# Side-chain swaps in a minibinder against a PspA-associated domain

The surface covered by the binder lay across strands, loops and helices of a PspA-associated domain-containing protein from Actinomycetota. It combined hydrophobic patches with an exposed strand arginine and many acidic side chains.

Target sequence: MIVRIMGEGQWRLADEKLEELNAVDTDLEKAVSAGDEDGFRTAFAALLTFVRSGERVPDDELHDSDAILPPGDSSLAEMRELISGDGLIAG

Starting minibinder, 88 residues: MSLFALQDKGKVVLYDLIMAVNIPLIKKAGVSPAEANALEREQFRKVMSGTFDESDVKSLEKLLKDYGIVSEEFEKRKKAALEYLKKR

Folding the sequences together gives this model.
């Protein structure tokens, strides 16, 4: 699975990691929906740390992304817009 | 869950097009990361709101041309983006 962090780069994650990724994503969605600033900061940092533990794709190799994450300095308000709108999230 | 369960591949195509511009701007043209990040965030918002269109594709193409950058990767992704936008 190829995940891009906007403004940072692209990582390759093993497909076996998808369940762990979904668990962190669920924590993030809950914090954002609740307006929980501390929970958002913790969950988003954990999500980015998890993605960054993958294999860094060299910047001169642009692969098709499977998922796009917003920049690491994104605010709670920006993230809420992504989750509730038609951004990267279905529905 | 929702952030990683992308079902709109067309938006991912547009985001990858933006990155096909952003990467060579930083690496080949020496554009500061702050400037490149600001452009990326602006274009990202357009993709999210559904206002990203063919004129934005042309603006990105012009930007690469203005810096003298030739990119097969950009041309490949431009084709995919235009096909998506034509159908939207």
């Amino acid at each position: 699975m190829i995940v891009r962090i906007m403004g940072e780069g692209q990582w390759r994650l093993a497909d076996e990691k998808l369940e762990e990724l979904n668990a962190v994503d669920t924590d993030l969605e809950k914090a954002v929906s609740a307006g929980d600033e501390d929970g958002f900061r913790t969950a988003f940092a954990a999500l980015l740390t998890f993605v960054r533990s993958g294999e860094r794709v060299p910047d001169d190799e642009l692969h098709d992304s499977d998922a796009i994450l917003p920049p690491g300095d994104s605010s709670l308000a920006e993230m809420r817009e992504l989750i509730s709108g038609d951004g990267l999230i279905a529905g | 869950m929702s952030l990683f369960a992308l079902q709109d591949k067309g938006k991912v195509v547009l985001y990858d097009l933006i990155m096909a511009v952003n990467i060579p701007l930083i690496k080949k043209a020496g554009v500061s990361p702050a400037e490149a990040n600001a452009l990326e965030r602006e274009q990202f918002r357009k993709v999210m709101s559904g206002t990203f269109d063919e004129s934005d594709v042309k603006s990105l193409e012009k930007l690469l041309k203005d810096y003298g950058i030739v990119s097969e990767e950009f041309e490949k992704r431009k084709k995919a983006a235009l096909e998506y936008l034509k159908k939207r």

All structures and binding outcomes described here were estimated by computation, and none was measured. Each design made one or two swaps in the best binder so far, the incumbent, and was compared with it.

## 1. D16S

Asp16, in the binder's first helix, formed a salt bridge with target Arg4 and hydrogen-bonded to Ser65, but lay near the like-charged Asp64. With D16S present, the predicted hold on the target stayed about the same. Serine made no steady contact, and the pose shifted. Binder Glu40 took up the pairing with target Arg4, which may have offset the loss.

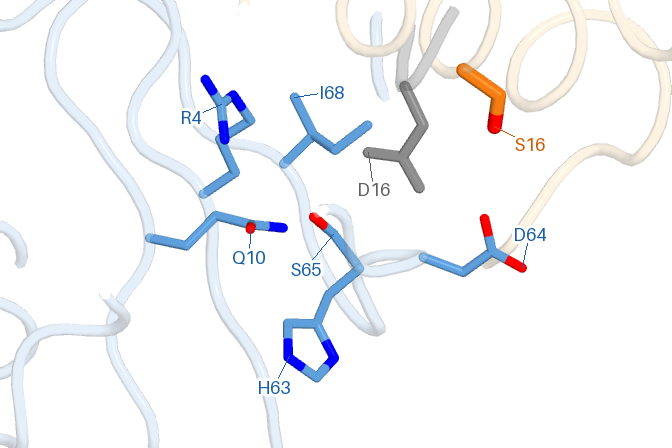
D16S near target Arg4, Asp64 and Ser65, with the old side chain gray, the new one orange and target residues blue. In every panel, a dashed line is a polar contact in that particular model; only those that persist from model to model count as bonds in the text.

## 2. S2T and K11E

Binder Ser2, in the opening loop, only grazed the target, while Lys11 in the first helix formed a salt bridge with target Asp86. The pair of swaps was predicted to be affinity-neutral. Threonine contacted target Asp25, and glutamate found no steady partner. Either both changes mattered little or their effects cancelled.

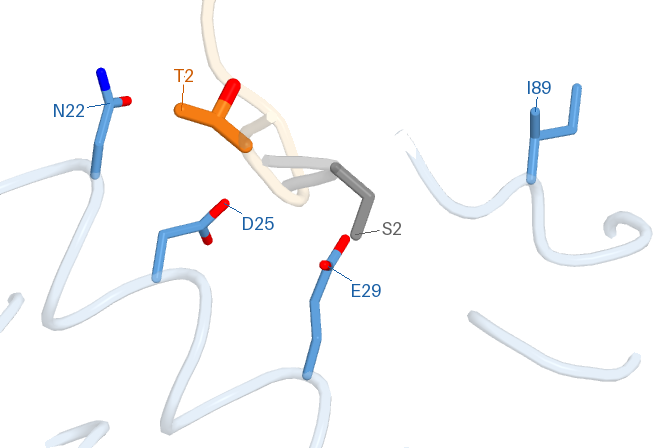
S2T beside target Asn22, Asp25 and Glu29.

## 3. D16K and E40A

Binder Asp16 paired with target Arg4, and Glu40, in the binder's second helix, rested on target Met6 and hydrogen-bonded to the Gly7 backbone. With both replaced, the modelled interface bound worse. No reliable pose emerged, so contacts could not explain the result. Repulsion between the lysine and target Arg4 was plausible, but neither swap was tested alone.

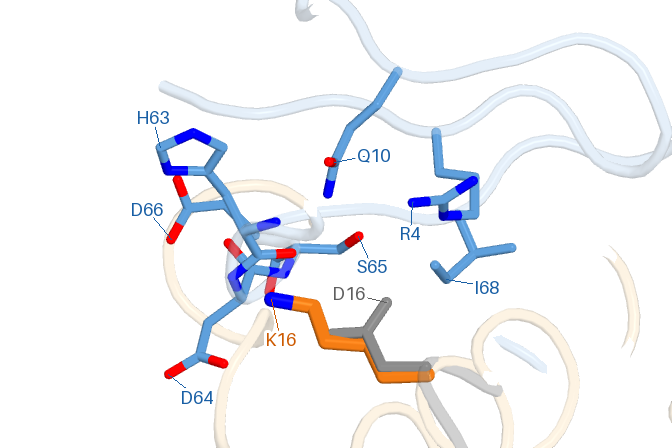
D16K laid onto the earlier design's pose, near target Arg4, Asp64 and Ser65.

## 4. D16L

Leucine replaced binder Asp16, the partner of target Arg4 and Ser65. This variant was predicted to bind about as well as the incumbent. Leucine merely brushed target Asp64, and in the shifted pose binder Glu40 again paired with target Arg4. As with serine, the aspartate appeared dispensable when another acid could stand in.

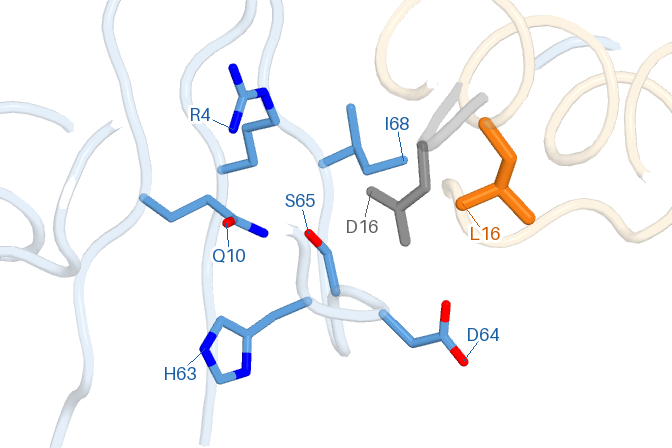
D16L near target Arg4, Asp64 and Ser65.

## 5. L6M

Leu6, in the binder's opening loop, lightly touched target Leu88 and Ile89. With L6M in place, the computed grip was essentially unchanged. Methionine lay against target Ile83, and binder Lys9 gained a salt bridge to target Asp66. Added contacts alone evidently did not ensure an advantage.

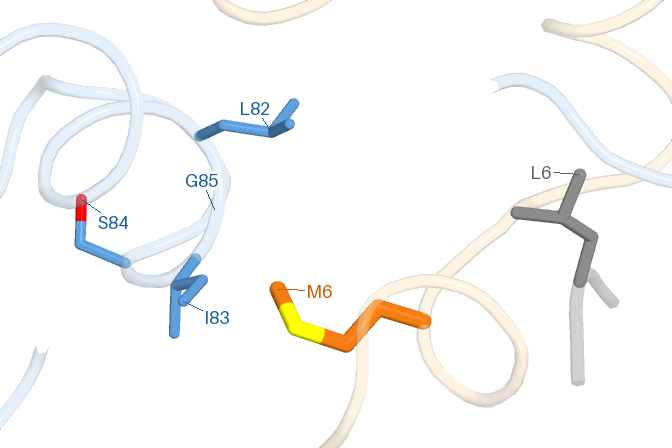
L6M near target Leu82 and Ile83, with the old binder laid onto the new pose.

## 6. E40S

Binder Glu40, which touched target Met6 and Gly7, was shortened to serine. The change was affinity-neutral in the prediction. Serine made no lasting contact, but binder Ile18 and Met19 reached those same target residues, perhaps compensating.

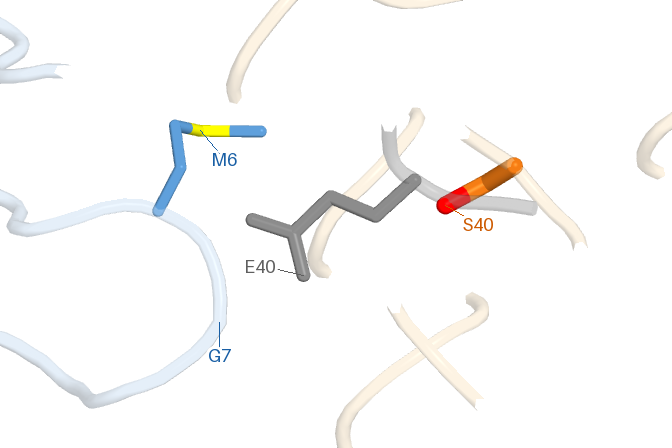
E40S beside target Met6 and Gly7.

## 7. Q7Y and V12D

Binder Gln7, in the opening loop, had no steady partner, whereas Val12 in the first helix sat against target Ser65 and Ile68. The modelled interface bound about the same after both swaps. The pose shifted, and tyrosine engaged target Ile68 and the Ser65 backbone while aspartate lost contact. One position may have taken over the other's role.

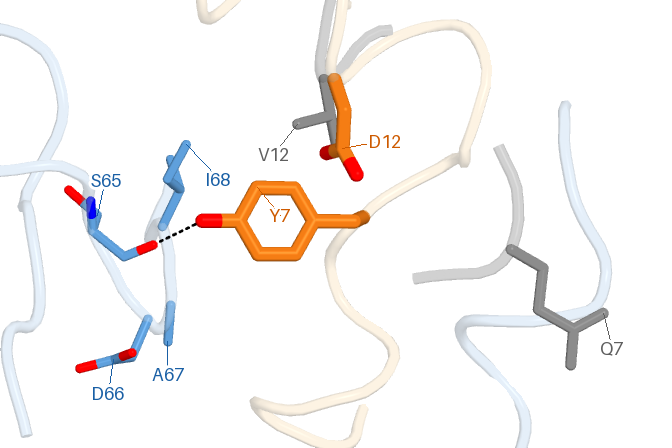
Q7Y and V12D near target Ser65 and Ile68, with the old binder laid onto the new pose.

## 8. R77K

Arg77, in the binder's fourth helix, leaned on target Leu62 and formed a salt bridge with Asp64. The lysine variant was expected to bind about equally well, leaving the starting design as incumbent. Lysine kept neither contact in the shifted pose, suggesting that these interactions were replaceable.

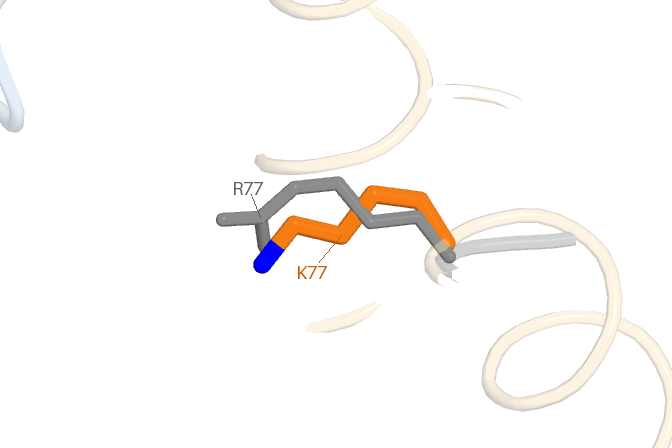
R77K with the old binder laid onto the new pose and no target residue close enough to be drawn.

## 9. V12F and Y15L

In the binder's first helix, Val12 touched target Ser65 and Ile68, and Tyr15 also rested on that isoleucine. With V12F and Y15L present, the predicted hold tightened, and this design became the incumbent. In a shifted pose, phenylalanine spanned target Ile68 and Leu82, while leucine met target Met6. The pair probably fitted this hydrophobic patch better, although neither swap could be credited separately.

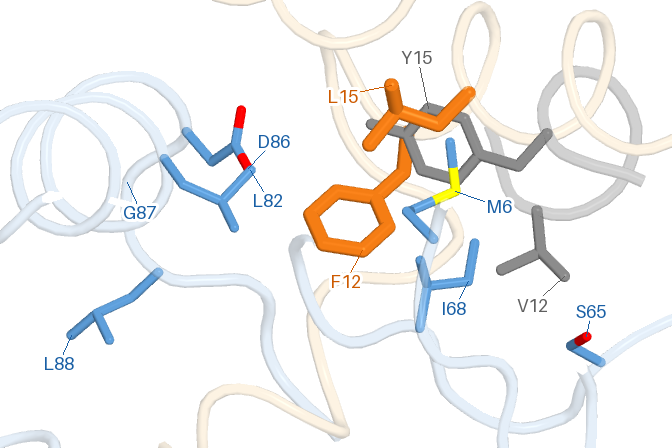
V12F and Y15L among target Met6, Ile68 and Leu82.

## 10. M48A

Met48, in the binder's second helix, lay against target Leu82. M48A was predicted to enhance affinity and was carried forward. Alanine sat against target Glu78, while the binder's opening loop gained contacts with target Asp25, Ala67 and Ile83. A small side chain may have let the binder settle more comfortably against the target helix.

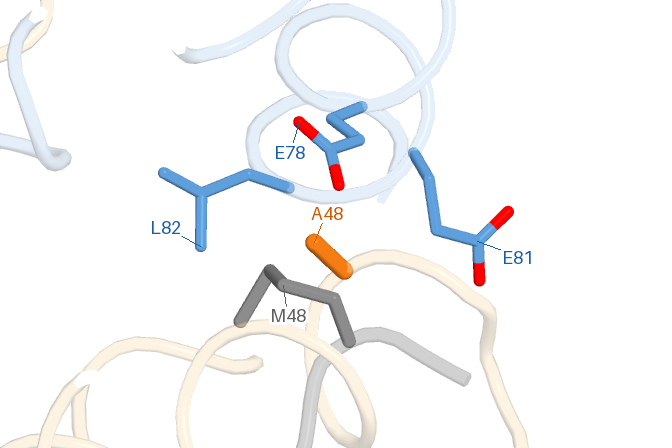
M48A beside target Glu78, Glu81 and Leu82.

## 11. N37Y and A48H

In the binder's second helix, Asn37 hydrogen-bonded to target Arg4 and touched Gly7, and Ala48 met target Glu78. With both enlarged, the modelled interface bound far worse. Tyrosine reached target Gly7, Glu8, Gly9 and Asp59, and histidine hydrogen-bonded to target Glu81 and the Glu78 backbone. However, the pose shifted and binder Lys11 lost a salt bridge to target Glu81. Bulk at either position could have displaced the binder.

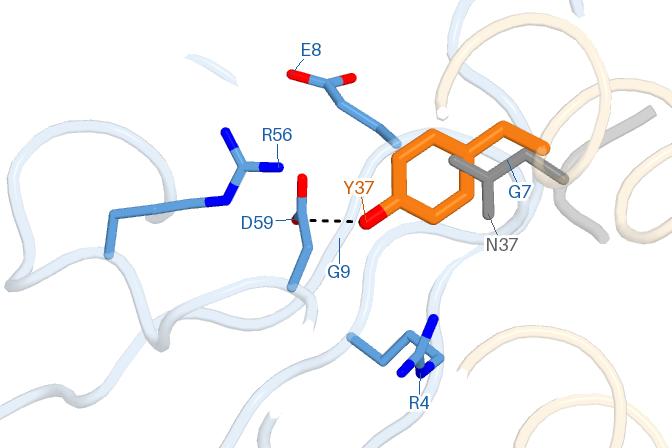
N37Y near target Arg4, Gly7, Glu8 and Asp59.

## 12. R45F

Arg45, in the binder's second helix, formed salt bridges with target Asp73 and Glu78. The R45F variant was predicted to bind worse. Phenylalanine rested on target Pro71 and Glu78, but nonpolar contact apparently could not replace charge pairing at this acidic site.

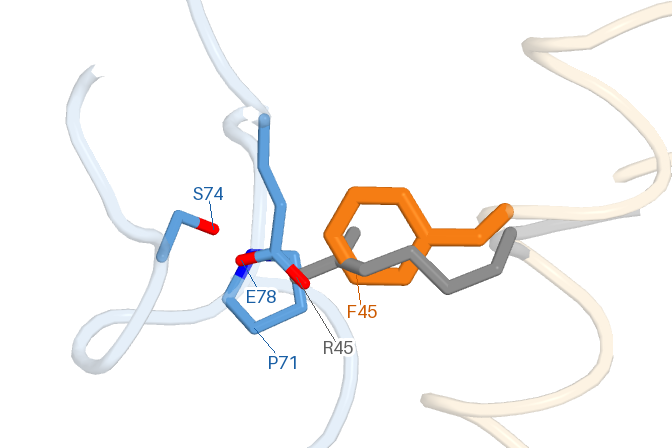
R45F near target Pro71, Ser74 and Glu78, with the old binder laid onto the new pose.

## 13. E40R

In the incumbent, binder Glu40 now formed a salt bridge with target Arg4, besides contacting Met6 and Gly7. With E40R present, the computed hold loosened greatly. Arginine still touched target Met6 and Gly7, but the salt bridge and backbone hydrogen bond disappeared and the pose shifted. Since serine had been tolerated, albeit in an earlier background, a bulky positive group near target Arg4 was the likely problem.

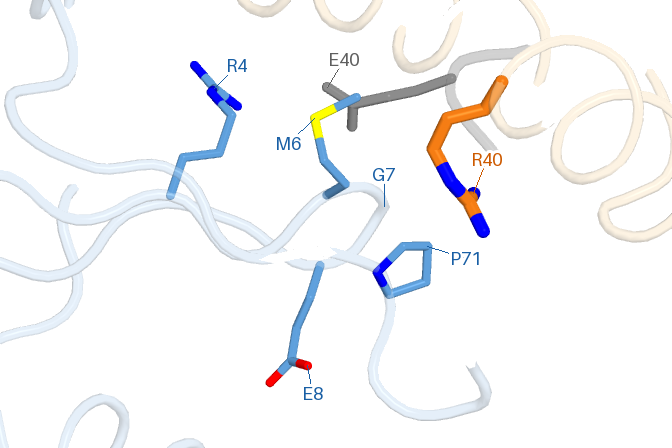
E40R beside target Arg4, Met6 and Gly7.

## 14. I26L

Ile26, in the binder's first helix, contacted target Leu62. I26L was computed to be affinity-neutral and was not retained. Leucine made the same contact, suggesting that either aliphatic shape served.

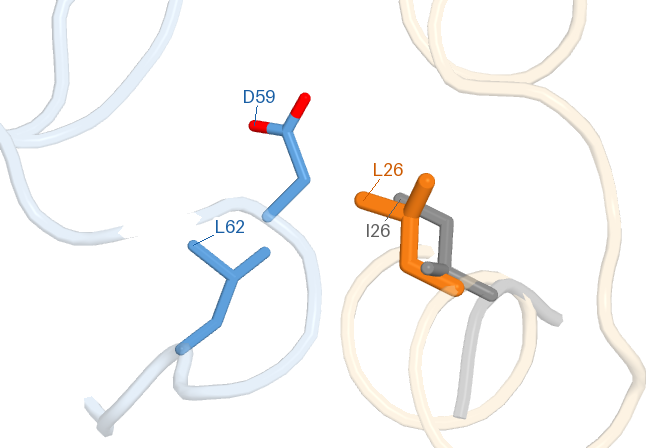
I26L near target Asp59 and Leu62.

## 15. Q7L and R45N

Binder Gln7 now touched target Ala67 and Ile68 and hydrogen-bonded to the latter's backbone, while binder Arg45 paired with target Asp73 and Glu78. After both swaps, the predicted interface bound worse. Leucine contacted target Ile68 and Leu69 without the hydrogen bond, and asparagine had no steady partner. Losing the salt bridges offered an explanation consistent with R45F, though Q7L may also have contributed.

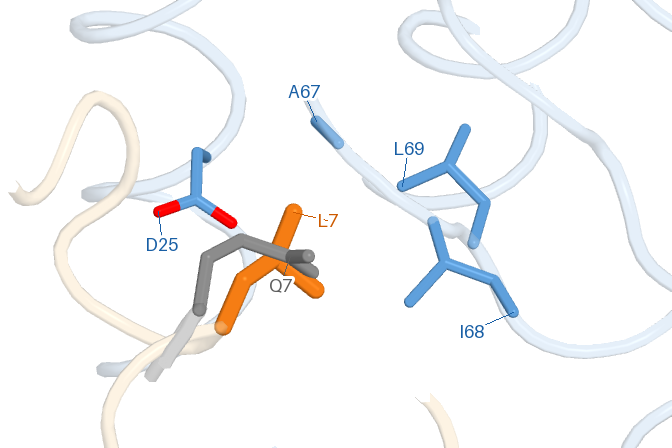
Q7L near target Ala67, Ile68 and Leu69, with the old binder laid onto the new pose.

## 16. M19E

Met19, in the binder's first helix, lay against target Arg4 and Ile68. The M19E variant was predicted to bind far better and became the incumbent. Glutamate preserved both contacts while adding a salt bridge to target Arg4 and hydrogen bonds to Gln10 and Ser65. Binder Asn22 also engaged target Arg4. Glutamate probably suited the site because its methylene groups maintained packing while its carboxylate satisfied polar neighbours, outweighing the nearby negative charge of target Asp64.

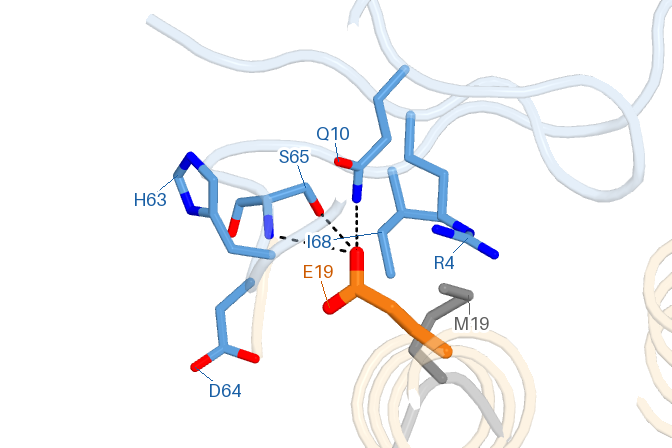
M19E among target Arg4, Gln10, Ser65 and Ile68.

## 17. A48H and G50K

Binder Ala48 rested on target Glu78, and Gly50, in the following binder loop, grazed target Glu81. Together the swaps were predicted to reduce affinity sharply. Histidine kept the contact with target Glu78 and hydrogen-bonded to Glu81, while lysine found no steady partner. These contacts did not explain the loss. Both designs containing A48H fared far worse, which suggested a preference for a small residue, but histidine was never tested alone.

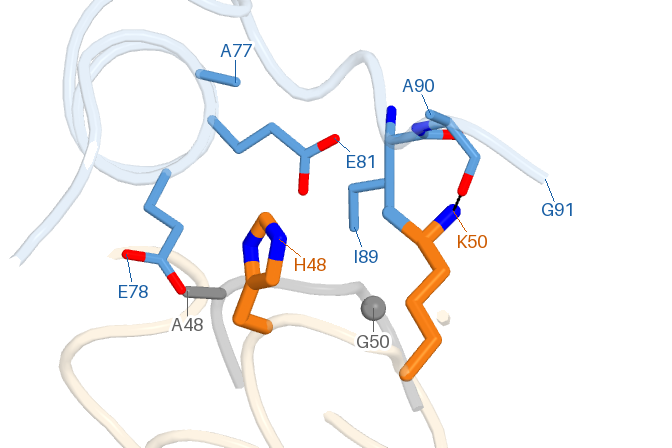
A48H and G50K near target Glu78 and Glu81.

## 18. E40R

E40R was tried again, now that binder Glu40 shared target Arg4 with binder Glu19 and still contacted target Met6 and Gly7. The modelled interface bound far worse. The pose shifted, leaving arginine against target Met6 and Pro71 without the salt bridge or backbone hydrogen bond. A second acid beside target Arg4 apparently did not make the charge reversal tolerable.

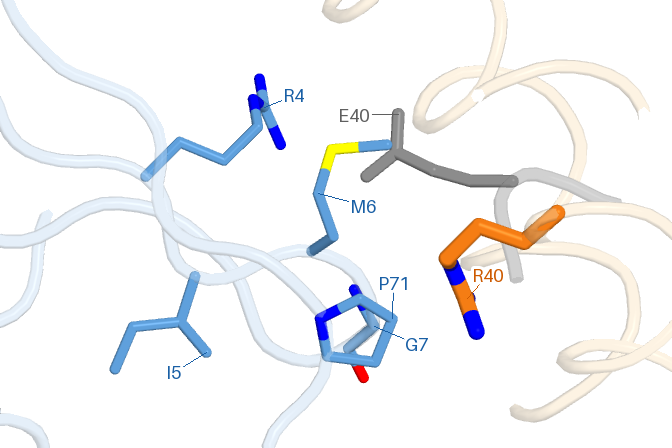
E40R near target Arg4, Met6 and Pro71.

## What the predictions favored

The best binder was design 16, which carried V12F, Y15L, M48A and M19E. Its interface was modelled with confidence, and it was predicted to bind far better than the starting design.

Final sequence: MSLFALQDKGKFVLLDLIEAVNIPLIKKAGVSPAEANALEREQFRKVASGTFDESDVKSLEKLLKDYGIVSEEFEKRKKAALEYLKKR

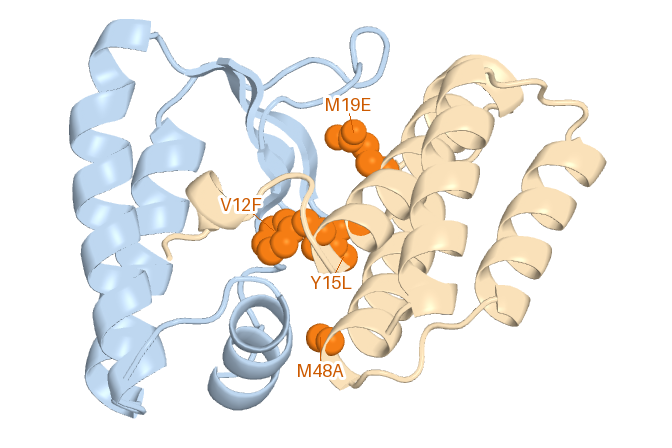
The final complex, with the target pale blue, the binder pale orange and side chains that differ from the start as orange spheres.

The predictions favored a hydrophobic centre flanked by matched charges. Binder Phe12, Leu15, Ile18 and Phe44 covered the patch formed by target Met6, Ile68, Pro70 and Leu82. In the binder's opening loop, Leu3 and Phe4 added nonpolar contacts around target Leu69, although neither was varied. Around target Arg4, the preferred binder residues were glutamates at positions 19 and 40. Target Asp73 and Glu78 were best met by arginine at binder position 45, with a small alanine nearby at 48.

Binder positions 6, 26 and 77 tolerated conservative swaps, and position 16 accepted uncharged residues in the starting background. The predictions argued against placing a positive charge at 40 or removing the one at 45 and, less certainly, against lysine at 16 or bulky residues at 37 and 48.